The target is a cold shock domain-containing protein from an Acidimicrobiales bacterium.

Target sequence: MAGGTGRVEVWHPDEGWGVIVADGAPGPIWAHLSVIEGSSYRPLDVDDLVDVEWEPASQDDFDLRATWVRPTTPRPEERAP

Starting binder sequence: HGESEEEERRRTLENLYELVRMTIELMRRSIRRIREAGSPNAERKIERVRRRMAFGMEDLERRIARAQ

The predicted pose of the binder on its target:
């Protein structure tokens, strides 16, 4: 299973999926909201930093599919009391 | 008092059920948008949305089973 640090290139909040580009990945990674770690879902945004794990898969013209995503970009509300 | 194995498991399951709810909600909204748009290819678009939901639900079912 491959993994690394990535960044959200595209996110489709109305459909619940997007594209992540990661160090060590040979191409873009298709990611569905179902693999995002967290207790309260909040859509990813373009340029968010993530930790991501991926596998080879055929999904919507992509060759890589995320199996686990953890957002690492701090949120302003969560940073300030 | 600290986070026990039972508390961690419960939090994990709560997170997974939240993702189930969101997966279903977003797919229902997508289908509604396609129908309201009156697209001539609506059935093909809806089928693709259903396949995305099927992937997400299958993955979440496996994760829920492992967390129990």

All structures and substitution effects described here come from computation, not from experiment.

## Variant 1

Binder Gly2 to Pro, in a loop, is paired with Phe55 to Thr in helix 2. The starting design has no reliable placement on the target, so the old contacts are unknown.

The variant is a far better predicted binder and becomes the best design so far. Thr55 rests against target Trp30 and Arg65 and hydrogen-bonds to target Gln59, while Pro2 makes no lasting contact. A small polar side chain plausibly fits here better than a phenyl ring, although neither substitution is tested alone.

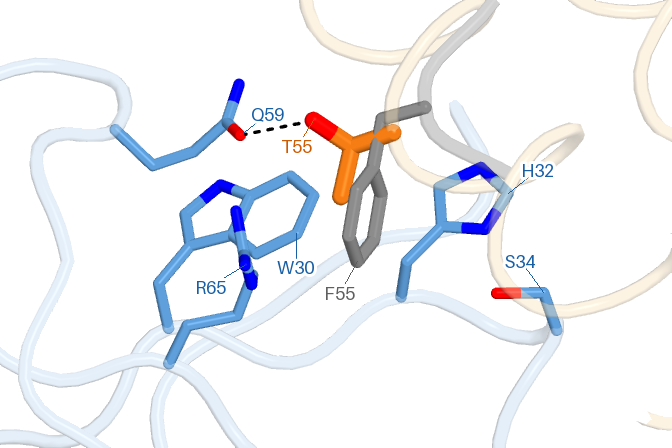
Phe55 to Thr near target Trp30, Gln59 and Arg65, with the old side chain gray, the new one orange and target residues blue. These views use one predicted model apiece and draw its polar contacts as dashes; the text follows the consensus of the predictions, so the two can differ.

## Variant 2

Ser30 to Arg accompanies Arg48 to Tyr. Binder Ser30, in helix 1, grazes target Asp14 and Glu15; binder Arg48, in helix 2, lies against target Asp60 and forms a salt bridge with Asp61.

The pair is predicted to be strongly deleterious, and no convincing complex emerges. Losing a positive charge beside two aspartates is a likely contributor.

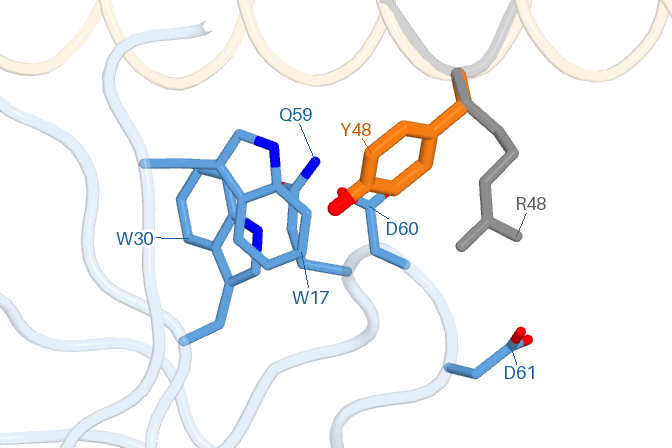
Arg48 to Tyr beside target Asp60 and Asp61.

## Variant 3

Helix 1 receives Arg29 to Gly and Ser30 to Val. Arg29 has no persistent target partner, and Ser30 only brushes target Asp14 and Glu15.

This is a poorer predicted binder. Val30 now meets target Glu15 and Gly29 stays out of the interface, so the contacts explain little. Both new residues favor helices less than arginine does, which may matter.

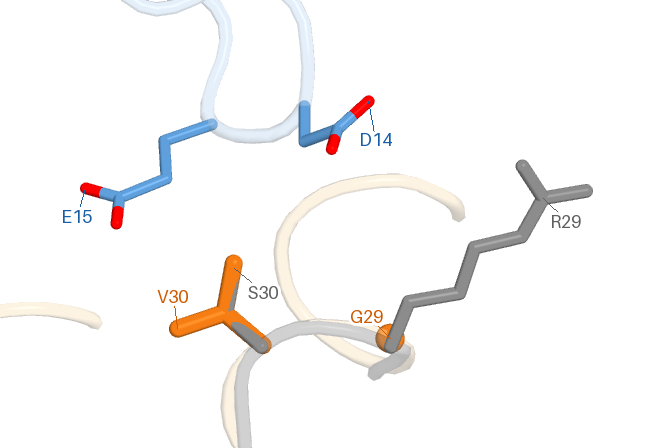
Arg29 to Gly and Ser30 to Val, with target Asp14 and Glu15.

## Variant 4

Asn15 to Thr and Arg33 to Asn both fall in helix 1. Asn15 hydrogen-bonds to the backbone of target Gly38 and contacts Ser39; binder Arg33 hydrogen-bonds to the backbone of target Asp14.

The change is predicted to be neutral and is not kept. Thr15 bonds to the backbone of target Ser39 and touches Ser40, apparently an adequate replacement. Binder Asn33 makes no stable contact, suggesting that the arginine's bond is dispensable.

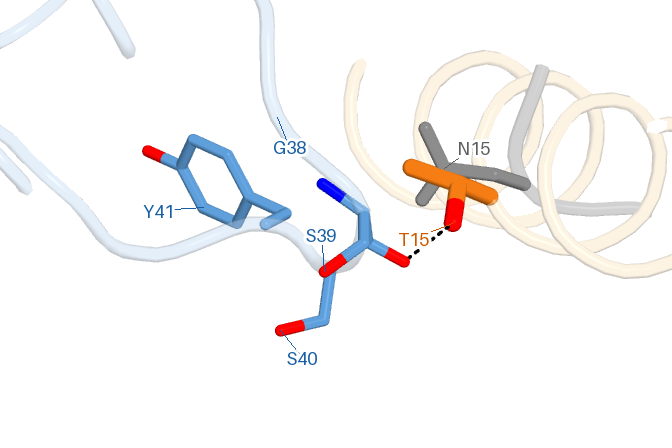
Asn15 to Thr along target Gly38, Ser39 and Ser40.

## Variant 5

Leu26 to Arg, in helix 1, is combined with Thr55 to Asp. The leucine leans on target Asp14 and Glu15, and the threonine contacts target Trp30, Gln59 and Arg65.

The result is a much poorer predicted binder with no dependable binding mode. Although each new charge looks complementary to a target neighbor, burying charged groups in place of uncharged packing may cost more than it returns.

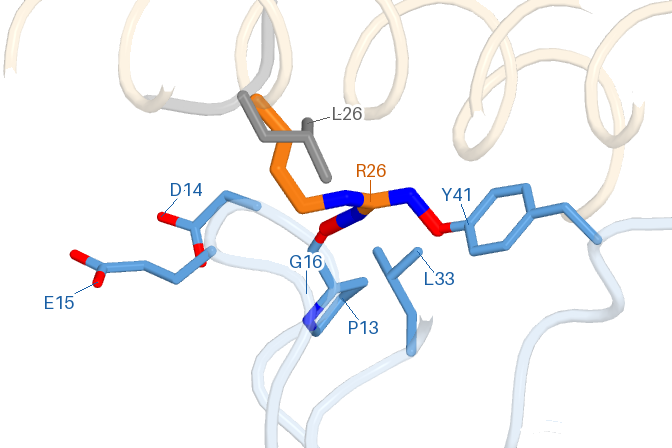
Leu26 to Arg near target Asp14, Glu15 and Leu33.

## Variant 6

Leu19 to Phe and Thr23 to Ile lie one turn apart in helix 1. Leu19 packs against target Leu33 and Tyr41, and binder Thr23 against target His32.

Together they are predicted to be deleterious. The phenylalanine keeps target Tyr41 but trades Leu33 for Ser40, while the isoleucine touches target His32 and Leu33. Binder Arg63 gains a bond to the target Ile36 backbone, but binder Asn15 and Leu26 lose target Gly38 and Glu15, respectively. The added bulk may shift the helix.

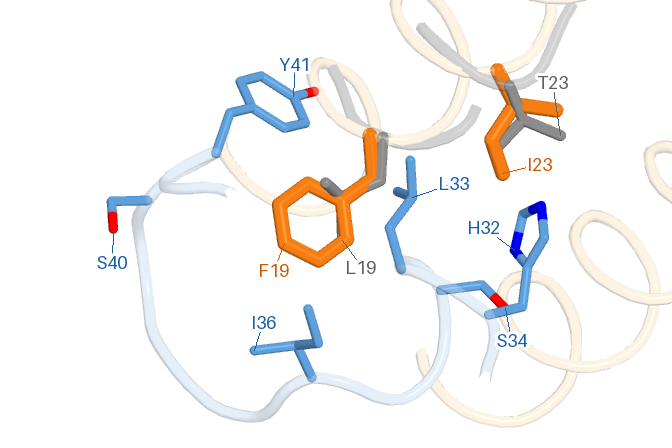
Leu19 to Phe and Thr23 to Ile, with target His32, Leu33 and Tyr41.

## Variant 7

Leu19 to His comes with Arg51 to Lys. The leucine sits on target Leu33 and Tyr41, whereas the arginine, in helix 2, just reaches target Gln59 and Asp60.

The predicted effect is strongly deleterious. His19 keeps both partners and adds target Ser34, and Lys51 skims target Gln59. Contacts alone do not explain the drop; a polar imidazole may be ill suited to this hydrophobic patch.

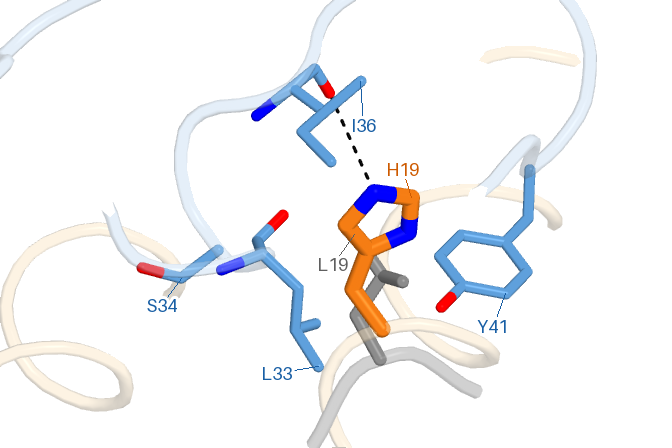
Leu19 to His beside target Leu33, Ser34 and Tyr41.

## Variant 8

Leu26 to Phe and Ser30 to Ile enlarge two residues facing target Asp14 and Glu15, where the leucine makes firm contact and the serine only light contact.

This variant is a far poorer predicted binder. Phe26 additionally reaches target Gly16 and Leu33, and Ile30 meets target Glu15. However, binder Arg33 loses its bond to target Asp14, and binder Arg52 stops packing against target Asp60. Larger side chains may disturb the fit elsewhere.

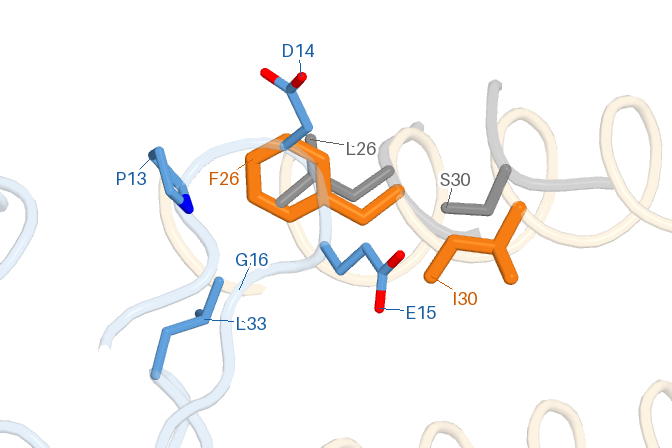
Leu26 to Phe and Ser30 to Ile near target Asp14, Glu15, Gly16 and Leu33.

## Variant 9

Helix 1 takes Glu18 to Phe and Thr23 to Asn. Glu18 has no regular partner, while Thr23 rests on target His32.

The pair is predicted to be strongly beneficial, giving a new best design so far. Phe18 packs against target Tyr41 and Arg79, Asn23 only grazes target His32, and binder Arg63 gains a hydrogen bond to the target Ile36 backbone. New aromatic packing is a plausible reason, though Asn23 may also contribute.

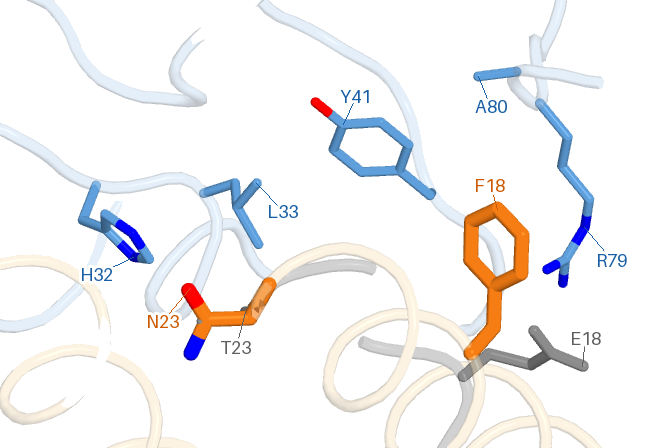
Glu18 to Phe and Thr23 to Asn, with target His32, Tyr41 and Arg79.

## Variant 10

Asn15 to Ser is paired with Arg33 to Gly. The asparagine now bonds to the target backbone at Gly38 and Tyr41 and touches Ser39 and Ser40. The arginine holds target Asp14 by a backbone hydrogen bond and a salt bridge.

A poorer predicted binder results. Ser15 scarcely reaches target Ser39, Gly33 loses contact, and binder Phe18 leaves target Arg79. Since variant 4 tolerates losing Arg33, weaker contact at position 15 or a helix loosened by glycine seems the likelier cause.

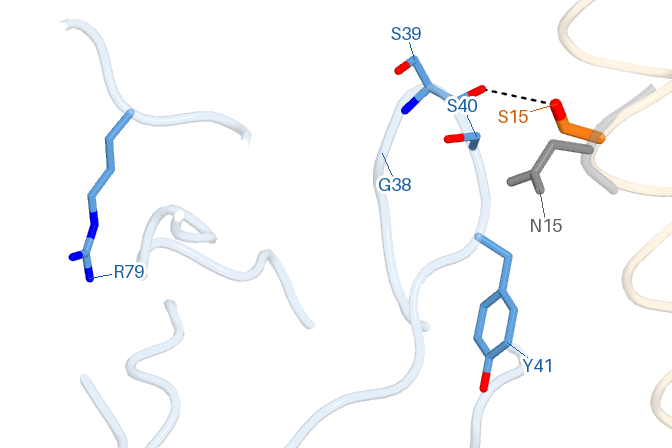
Asn15 to Ser beside target Gly38, Ser39, Ser40 and Tyr41.

## Variant 11

Helix 2 receives Arg51 to Pro and Gly56 to Ile. The arginine lightly touches target Gln59, and the glycine target His32 and Ser34.

The combination is predicted to be highly deleterious, and the binder cannot be placed reliably. Proline probably disrupts the helix, and isoleucine may not fit where glycine approaches the target.

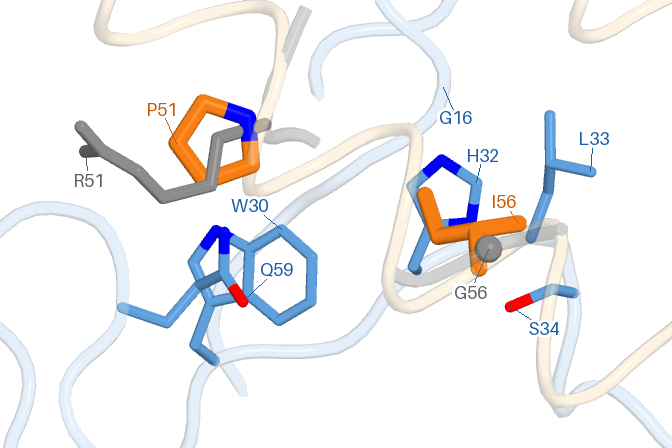
Arg51 to Pro and Gly56 to Ile, with target His32, Ser34 and Gln59.

## Variant 12

Leu26 to Thr and Thr55 to Ser shorten two side chains. Leu26 contacts target Asp14; Thr55 engages target Trp30, Gln59 and Arg65.

This is a poorer predicted binder. Thr26 moves to target Glu15, while Ser55 leaves target Trp30 and merely brushes the other two. Binder Asp59 gains a salt bridge to target Arg65, and binder Arg33 loses its backbone bond. The methyl group of Thr55 may supply packing that serine cannot.

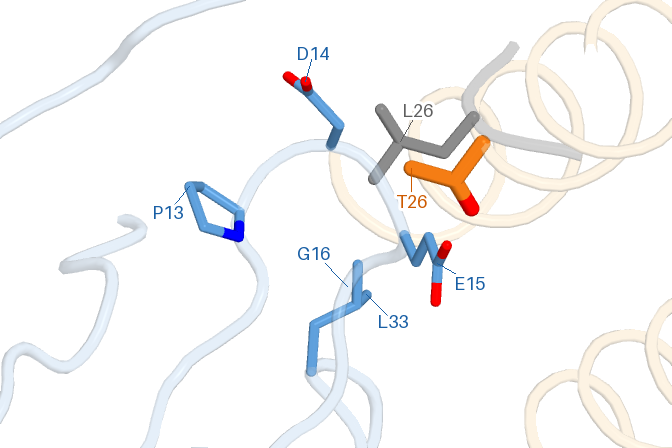
Leu26 to Thr near target Asp14 and Glu15.

## Variant 13

Leu19 to Ser accompanies Arg63 to Gly. The leucine covers target Leu33 and Tyr41, and the arginine, in helix 2, hydrogen-bonds to the target backbone at Ser34 and Ile36.

The substitutions are predicted to be strongly deleterious, leaving no well-defined complex. Each helix probably loses an anchor.

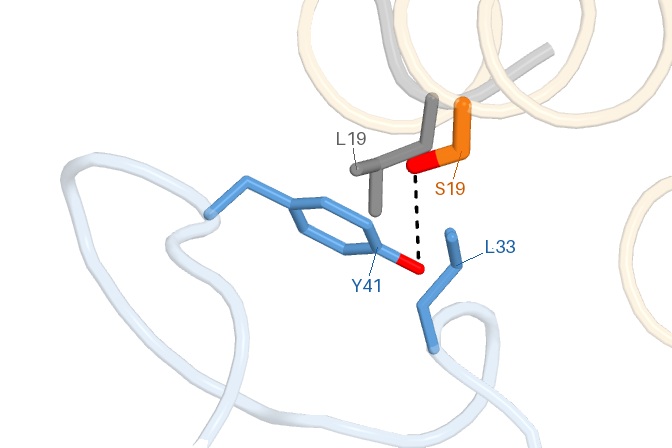
Leu19 to Ser beside target Leu33 and Tyr41.

## Variant 14

Thr12 to Glu and Ser30 to Gln alter helix 1. The threonine makes marginal contact with target Ser39, as the serine does with target Asp14 and Glu15.

The predicted effect is neutral, and neither is carried forward. Glu12 has no steady partner, Gln30 lies against target Glu15, and binder Arg33 loses its backbone bond. These contacts appear peripheral.

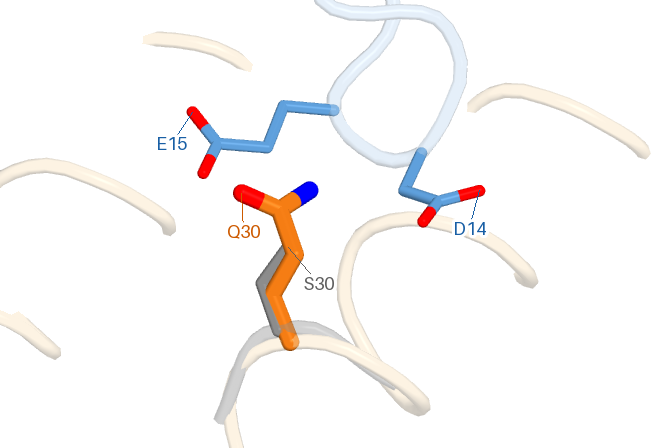
Ser30 to Gln near target Asp14 and Glu15.

## Variant 15

Leu26 to Ala and Arg33 to Tyr replace two partners of target Asp14, one supplying packing and the other polar bonds.

The variant is a much poorer predicted binder, without a trustworthy placement. Alanine may leave a gap, although a poorly accommodated tyrosine cannot be excluded.

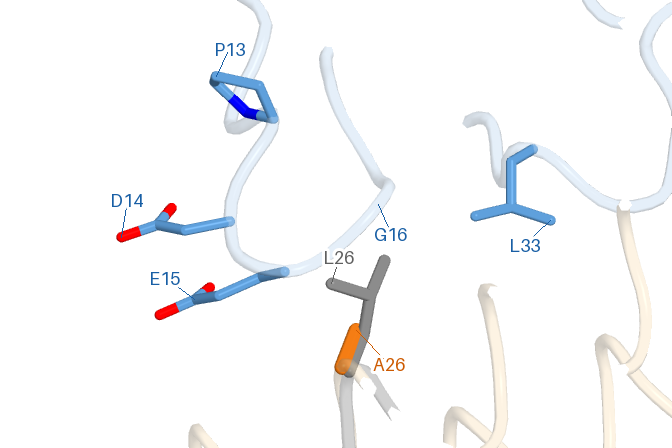
Leu26 to Ala near target Asp14, Glu15 and Leu33.

## Variant 16

Phe18 to Tyr is combined with Asp59 to Asn. Phe18 contacts target Tyr41 and Arg79; binder Asp59, in helix 2, hydrogen-bonds to target Ser34 and touches Val35.

The pair is predicted to be beneficial and enters the best design so far. Tyr18 retains only target Tyr41, while Asn59 keeps the aspartate's contacts and adds packing against target Ser34. A neutral amide may be easier to bury than a carboxylate, but the two effects cannot be separated.

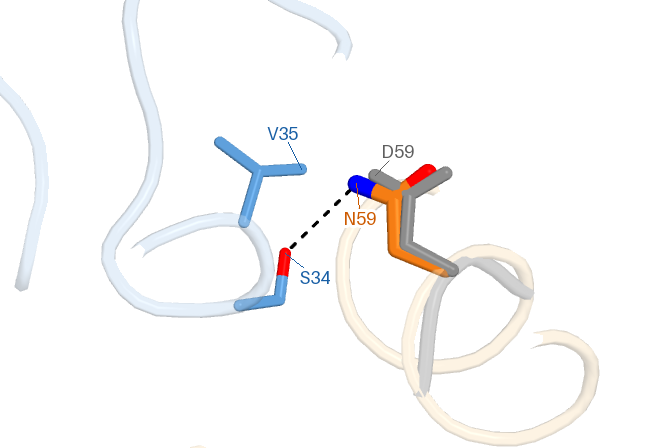
Asp59 to Asn beside target Ser34 and Val35.

## Variant 17

Leu26 to Gly comes with Arg52 to Tyr. Leu26 rests on target Asp14. Binder Arg52, in helix 2, forms salt bridges with target Glu15 and Asp60 and lies against target Trp17 and Trp30.

This is a far poorer predicted binder. Tyr52 keeps both tryptophans, touches target Gln59 and hydrogen-bonds to Asp60, but cannot form salt bridges. Gly26 makes little contact, and binder Met22 loses target Leu33 and Tyr41. New contacts from binder Asn23, Ser30 and Arg33 apparently fail to offset the lost charge and packing.

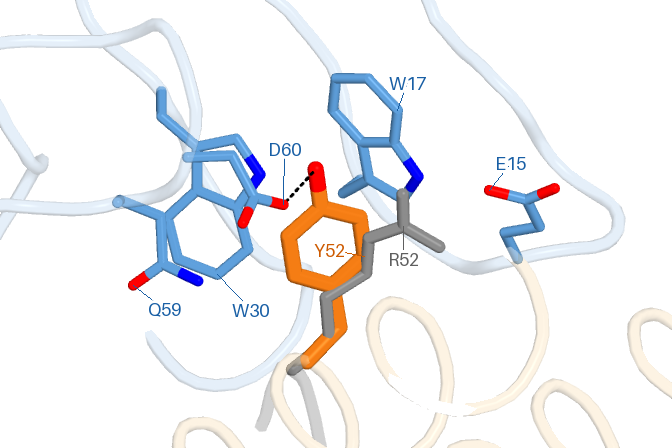
Arg52 to Tyr among target Glu15, Trp17, Trp30 and Asp60.

## What the target wants

The best design overall is variant 16, a far better predicted binder than the start. It carries Gly2 to Pro, Glu18 to Tyr, Thr23 to Asn, Phe55 to Thr and Asp59 to Asn.

Final binder sequence: HPESEEEERRRTLENLYYLVRMNIELMRRSIRRIREAGSPNAERKIERVRRRMATGMENLERRIARAQ

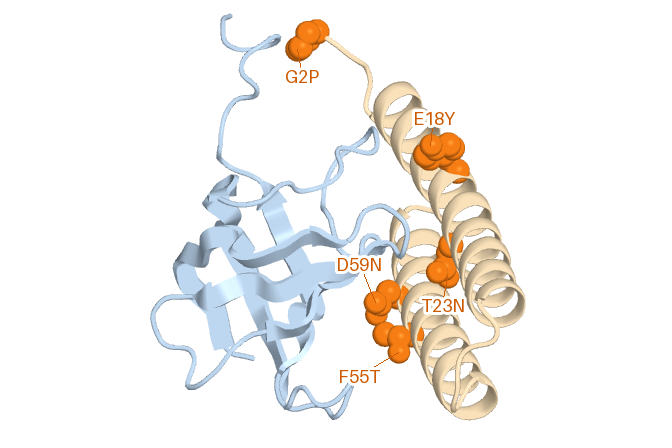
The final complex, with the target pale blue, the binder pale orange and side chains that differ from the start as orange spheres.

Because substitutions come in pairs, individual preferences remain inferences. On helix 1, the predictions favor an aromatic residue at position 18 against target Tyr41, and hydrophobic Leu19 and Met22 over target Leu33 and Tyr41. Binder position 15 suits a polar side chain that reaches the target's loop backbone, and every variant replacing Leu26, whether larger or smaller, fares worse.

On helix 2, they favor Arg48 and Arg52 facing the acidic residues around target Asp60, compact Thr55 against target Trp30, neutral Asn59 beside target Ser34, and Arg63 bonding to the target backbone. They disfavor polar or bulkier replacements for Leu19, loss of the interface arginines on helix 2, and new glycine or proline within the helices.